Reading an antibody interface on a glutaredoxin-like protein

The antibody Fv studied here covers a surface of a glutaredoxin-like protein made of two helices, the loops that follow them, and the start of the chain. That surface mixes charged, polar and hydrophobic side chains. All structures and binding outcomes below come from a model, and none has been measured.

Target sequence: MRQPNVTVYGSAACPDTQRARDFLDAQSVAYEYKDVDESPELNPYLADLNHGTRVIPTIRLNNMILINPSEQELSRELKSVTSLIDNQGGS

Starting binder: VH: QVQLLESGAVLARPGTSVKISCKASGFTITDYYMHWVKQRPGQGLEWIGGNYAGNGKTMYDPKFQGRVTITADTSTSTVFMELSSLRSEDTAVYYCARLSQLEIEYWGQGTLVTVSS VL: DIQMTQSPSSLSASVGDRVTITCKASQDILIFVSWYQQKPEKAPKSLIYYEDILEDGVPSRFSGSGSGTDYTLTISSLQPEDFATYYCLQRYSLPLTFGGGTKVEIK

Backbone model:
Amino acid sequence: MRQPNVTVYGSAACPDTQRARDFLDAQSVAYEYKDVDESPELNPYLADLNHGTRVIPTIRLNNMILINPSEQELSRELKSVTSLIDNQGGS
Amino acid sequence: QVQLLESGAVLARPGTSVKISCKASGFTITDYYMHWVKQRPGQGLEWIGGNYAGNGKTMYDPKFQGRVTITADTSTSTVFMELSSLRSEDTAVYYCARLSQLEIEYWGQGTLVTVSS
Amino acid sequence: DIQMTQSPSSLSASVGDRVTITCKASQDILIFVSWYQQKPEKAPKSLIYYEDILEDGVPSRFSGSGSGTDYTLTISSLQPEDFATYYCLQRYSLPLTFGGGTKVEIK
């Protein structure tokens, strides 16, 4: 069974985080959610992922890091990953 | 292998409630979104809502908000949908489904709910 | 809510015909459309997701296409077992919404 490994780093107070999570929920894409307000040690890690500037949401999709992606950006990357994973199940 | 087995048909009176079960086998329900879909006799499909048992999130179509409760029991690998204040337009087949844009989708066999006086 | 307008509502065709079913979304859904086949007294069966990716075991005569608001399911050479009702589903935003269905009857 194939599933991409998806992690959303964000904050409950962040509208962009909420939009990203709502988008993934509509796709039925399972993800782990890590809240920076609950785990402040994540902030230096997220800053390192973006040239010293912490950004939320940040989405890890397998080995790819997406910095506050647009829905178009996220949809493009999700389809790309799904196509690669699905090649053994495609007809 | 993967199977979604729904509870049996229900005959109910208006104003009562019904709770439908959907027992999953062949996968871990905390890893997937589970959805509920309504189909009235001779009519099309209508999404009711769903849940992700992995984090407890639930989602409802606003048309059903307040009358529908979707829950899961991970120890028995079972998802439930409870519909309250039944009326005649609730007469339908109710499907549970593992819908996914990432994996093969599976559907239960459907549960007929008949609401009559 | 995103409305999915599916057409035609029904059609009759002969074995071997090319059949085309369309769904028009009330807004851009960024290719997040799935297609389902349902036979009488049976649960729906997934055919296509992400606009054009076939589910495992779906015959290659089925294909999907489209972008933006306009999406199409095509059966290139209709077979007797393709008698069914077909539905599109948008997966872009909640609530998820189905098209109204297309009943395909074999002459």

Heavy-chain residues carry the prefix H:, light-chain residues L:, and target residues none. Numbering is sequential along each chain rather than by an antibody scheme. Each variant is built on and compared with the incumbent, the best design so far.

The first variant changes Y to R at position H:33 and L to Q at position L:30, and predicted binding is weaker. In CDR-H1, H:Y33 hydrogen-bonds to D25 and the V29 backbone while lying against D25, S28, V29 and A30. L:L30 rests on E71 and Q72. Either loss of packing could matter, but the model cannot place the variant reliably. The starting design stays.

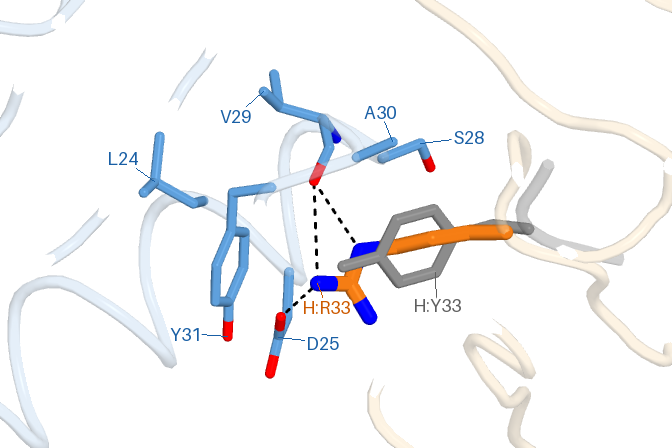
Y to R at H:33 near D25, S28, V29 and A30, with the old side chain gray, the new one orange and target residues blue. Dashes in these pictures mark polar contacts in a single prediction; a bond that most other predictions lack is treated as absent in the text.

Changing E to D at position H:103 and L to Q at position L:54 leaves predicted binding about the same. H:E103 lies along M1, R2 and Q3, whereas the shorter aspartate only grazes M1, suggesting that this packing contributes little. Neither residue at L:54 has a lasting contact. The pair is not kept.

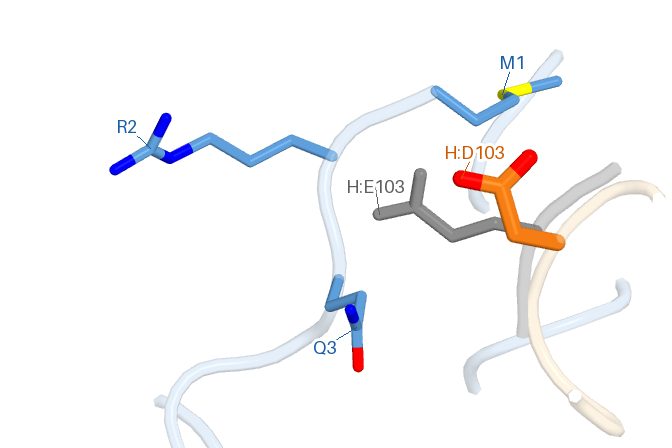
E to D at H:103, beside M1, R2 and Q3.

With Y to V at position H:33 and R to A at position L:91, the prediction hardly moves. Valine retains only the packing on S28. Alanine keeps the backbone hydrogen bond to Q27 but gives up the bond to S28. Elsewhere, contacts with L78 and K79 are lost, while H:Y52 and H:Q101 gain bonds to Y31 and Q27, possibly in compensation. The incumbent stands.

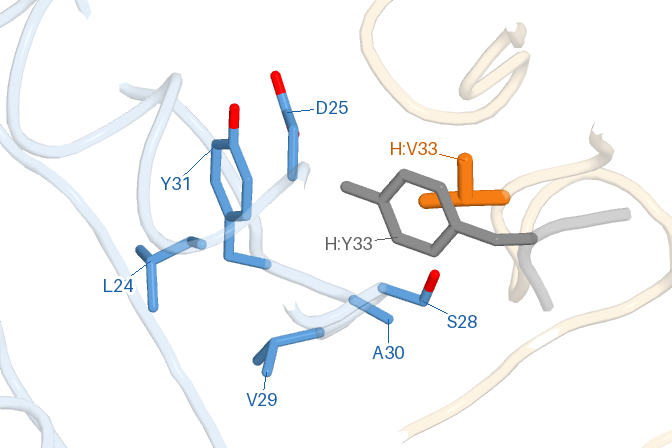
Y to V at H:33, with D25, S28, V29 and A30.

Y to F at position H:33, paired with I to L at position H:104, is predicted to bind about as tightly as the incumbent. Phenylalanine lacks the hydroxyl and loses both hydrogen bonds, but still covers S28, V29 and A30, so those bonds appear dispensable in this setting. H:104 is marginal with either side chain. Neither substitution is retained.

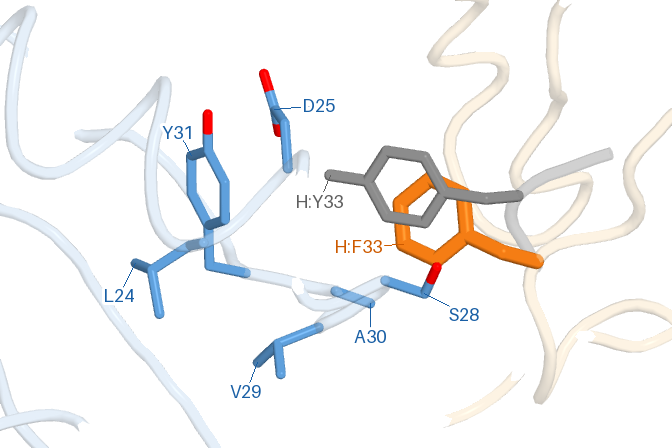
Y to F at H:33, facing the stretch from L24 to Y31.

Y to K at position L:50 and R to S at position L:91 give no clear predicted change. L:Y50 normally lies against L78, K79 and T82, and L:R91 bonds to Q27 and S28. The variant's placement is uncertain, so this is weak evidence that either is replaceable, and both stay.

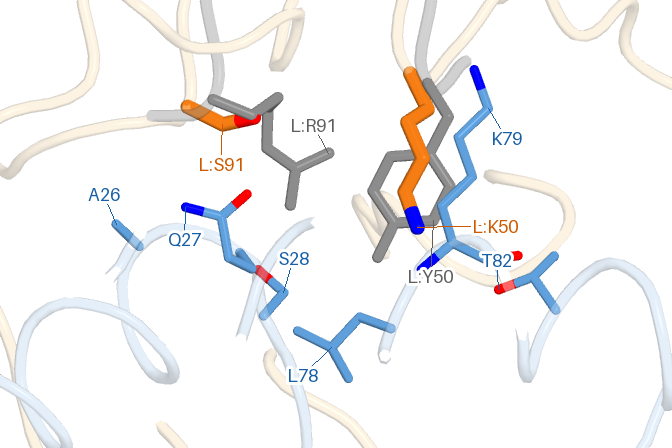
Y to K at L:50 and R to S at L:91, among Q27, S28, L78, K79 and T82.

N to Q at position H:55 is predicted to boost binding. In CDR-H2, asparagine only brushes R21. Glutamine hydrogen-bonds to R21 and the Y31 backbone and packs against Y31, probably because one extra methylene brings its amide within reach. H:Y52 and H:Q101 also gain hydrogen bonds, although H:K57 now sits near the like-charged R21. This variant becomes the incumbent.

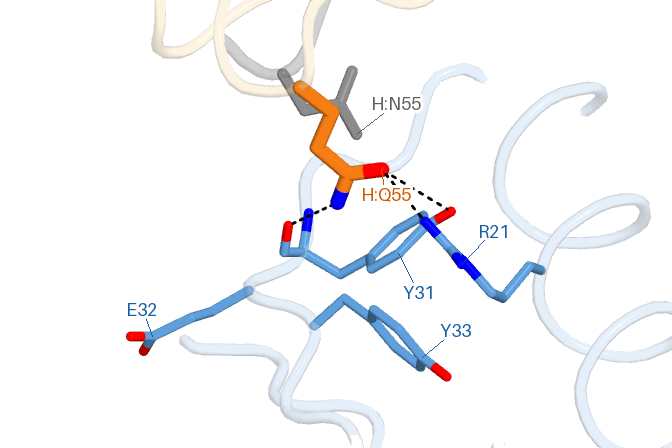
N to Q at H:55, near R21, Y31, E32 and Y33.

Changing S to Y at position H:100 and L to I at position L:94 brings a predicted loss. The small H:S100 sits at the edge of Q27 and S28, and L:L94 packs on A26. A ring may crowd the first site, or an earlier branch may fit the second poorly, but no dependable pose shows which. Both are dropped.

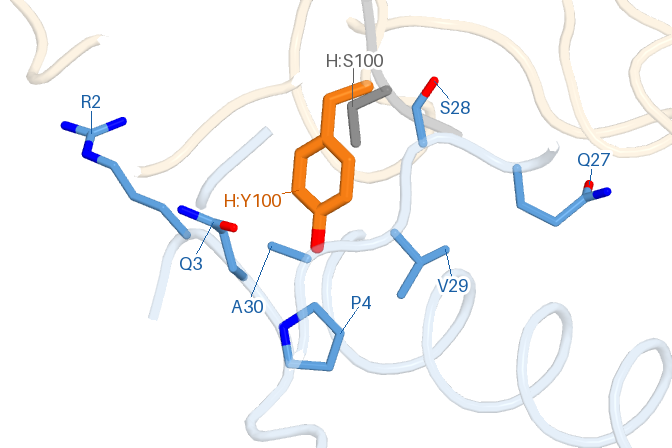
S to Y at H:100, near Q27, S28 and V29.

On its own, Y to V at position H:33 is predicted to diminish binding. Valine is too short to replace the ring's packing and cannot make the hydroxyl's bonds to D25 and V29, though its actual placement is unresolved. It was tolerated earlier, alongside L:A91 and before H:Q55, so its cost seems to depend on context. Tyrosine stays.

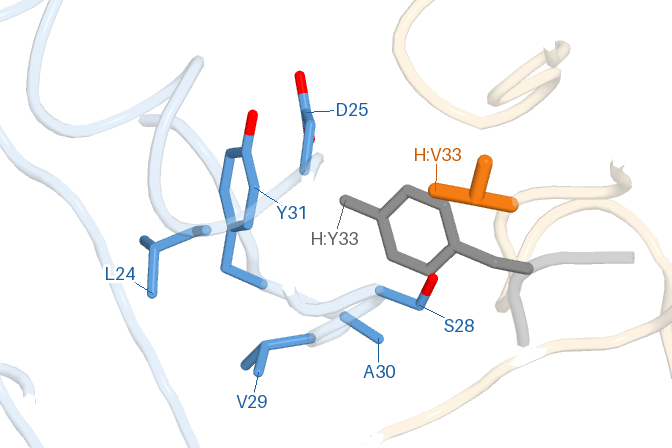
Y to V at H:33, opposite D25, S28 and V29.

Predicted binding is essentially unchanged by D to L at position L:52 with Y to R at position L:92. Leucine gives up a salt bridge to K79. Arginine forms one with E71, replacing tyrosine's hydrogen bond there and its packing on F23 and E71. L:Y50 gains contacts with S75, while H:Q55 loses its bond to R21. These exchanges may cancel, and the incumbent remains.

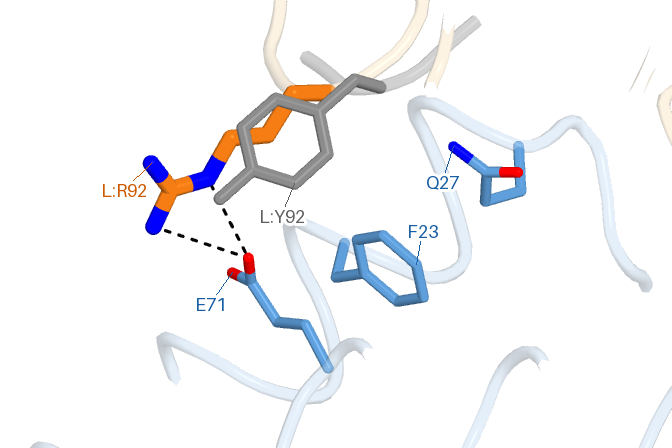
Y to R at L:92, beside F23, Q27 and E71.

Y to V at position H:33 together with S to E at position L:93 is predicted to bind much more weakly. The tyrosine is again removed, and a serine that skims A26 becomes a larger acid. Nearby D22 and D25 might repel it, but that is conjecture without a trustworthy pose. The variant is discarded.

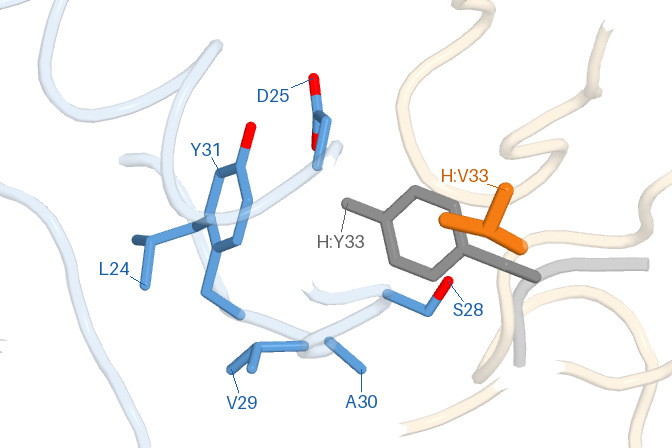
Y to V at H:33, with the target loop from S28 to Y31.

For E to W at position L:51 and L to Q at position L:94, the model gives a large predicted loss. The substitutions remove an acid paired with K79 and put a polar amide where leucine meets A26. Both plausibly hurt, but the complex is too uncertain to apportion the effect. Neither is kept.

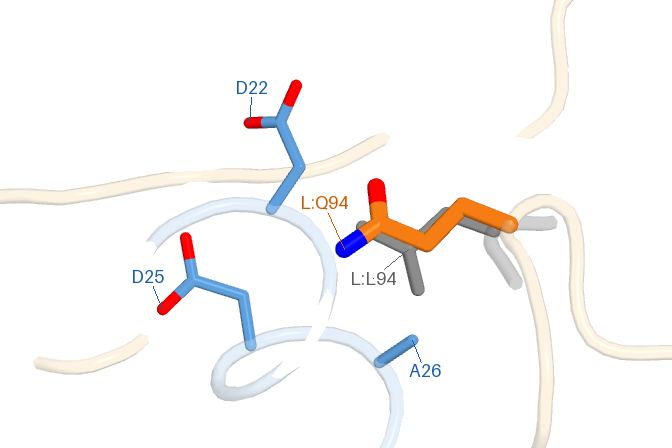
L to Q at L:94, near D22, D25 and A26.

Y to Q at position H:52 plus L to R at position H:99 makes predicted binding far weaker. H:Y52 packs on A30 and bonds to the Y31 backbone, while H:L99 just reaches S28. Losing the ring or burying a charge could be responsible, though no convincing pose emerges. The incumbent holds.

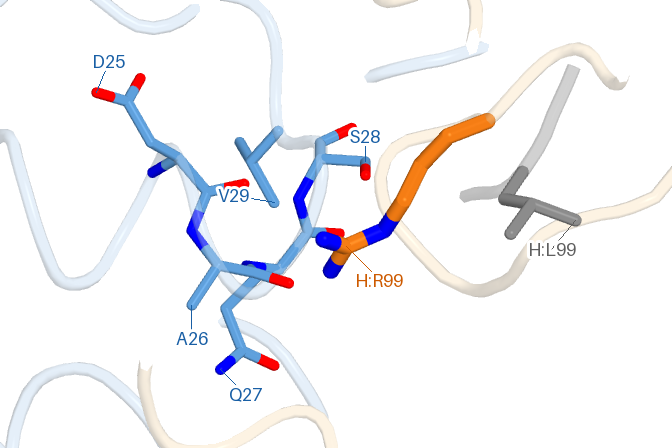
L to R at H:99 near Q27 and S28, with the variant laid onto the earlier design's pose.

F to N at position L:32 and Y to R at position L:50 yield a large predicted gain. In CDR-L1, phenylalanine packs on F23, Q27 and S75, whereas asparagine hydrogen-bonds to Q27 and S75, bridging the two helices. Arginine also bonds to Q27 and preserves the contacts with L78 and K79, though not T82. Satisfying polar groups between the helices probably helps, but the credit belongs to the pair. Both enter the incumbent.

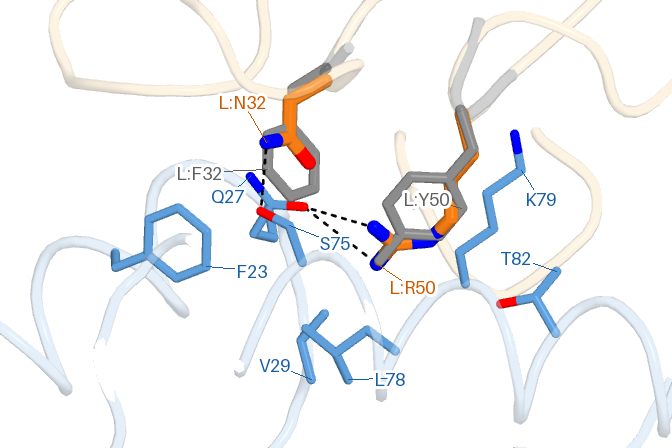
F to N at L:32 and Y to R at L:50, around F23, Q27, S75, L78 and K79.

Predicted binding is stronger with Y to H at position L:49 and R to Y at position L:50. At framework position L:49, histidine packs on L84, replacing tyrosine's contact with T82 and hydrogen bond to D86. The restored L:Y50 makes the same contacts as arginine, including the bond to Q27, so a positive charge seems unnecessary there. H:Q55 and H:Q101 gain bonds to Y31 and Q27, and H:L102 reaches L78, while H:E103 loses a bond to the Q3 backbone. The two substitutions cannot be separated, and both carry forward.

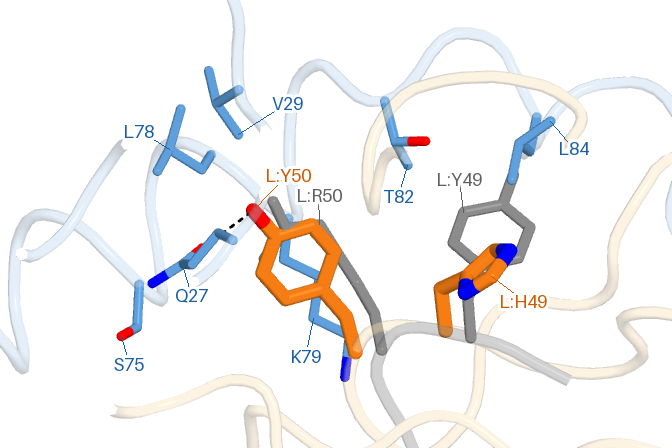
Y to H at L:49 and R to Y at L:50, with Q27, L78, K79, T82 and L84.

Y to D at position H:32 with D to A at position L:56 makes little predicted difference. The original residues merely graze Q3 and L84. H:D32 has no persistent contact and L:A56 brushes G90 and S91, consistent with peripheral sites. A few hydrogen bonds elsewhere disappear, and the incumbent is retained.

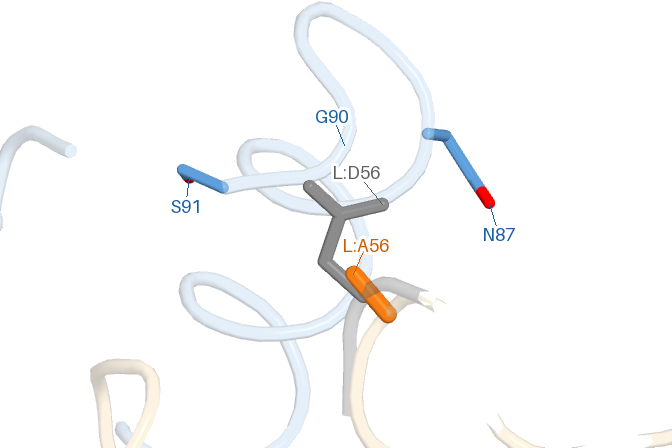
D to A at L:56, near N87, G90 and S91.

The best design therefore differs from the start by H:Q55, L:N32 and L:H49. It is predicted to bind much more tightly, with a confidently modelled interface.

Final binder: VH: QVQLLESGAVLARPGTSVKISCKASGFTITDYYMHWVKQRPGQGLEWIGGNYAGQGKTMYDPKFQGRVTITADTSTSTVFMELSSLRSEDTAVYYCARLSQLEIEYWGQGTLVTVSS VL: DIQMTQSPSSLSASVGDRVTITCKASQDILINVSWYQQKPEKAPKSLIHYEDILEDGVPSRFSGSGSGTDYTLTISSLQPEDFATYYCLQRYSLPLTFGGGTKVEIK

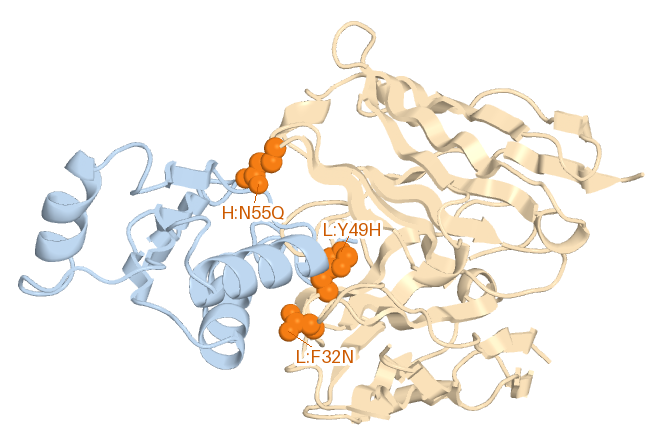
The final complex, with the target pale blue, the binder pale orange and side chains that differ from the start as orange spheres.

On this target, the predictions favor aromatic rings at H:33 and H:52 over the loop from S28 to Y31, with glutamine at H:55 reaching R21 and Y31. Around Q27 they favor hydrogen-bonding partners: H:Q101, L:Y50 and L:N32, which also engages S75. The favored design sets the acids L:E51 and L:D52 against K79, leucines L:L94 and L:L96 against A26, H:L102 against P4, V29, L78 and T82, and L:H49 against L84, although none of these is tested alone.

The predictions argue against valine at H:33 once H:Q55 is present. Less firmly, because the evidence comes from pairs, they discourage arginine at H:33 or H:99, bulk at H:100 or L:51, an acid at L:93, and replacing H:Y52 or L:L94.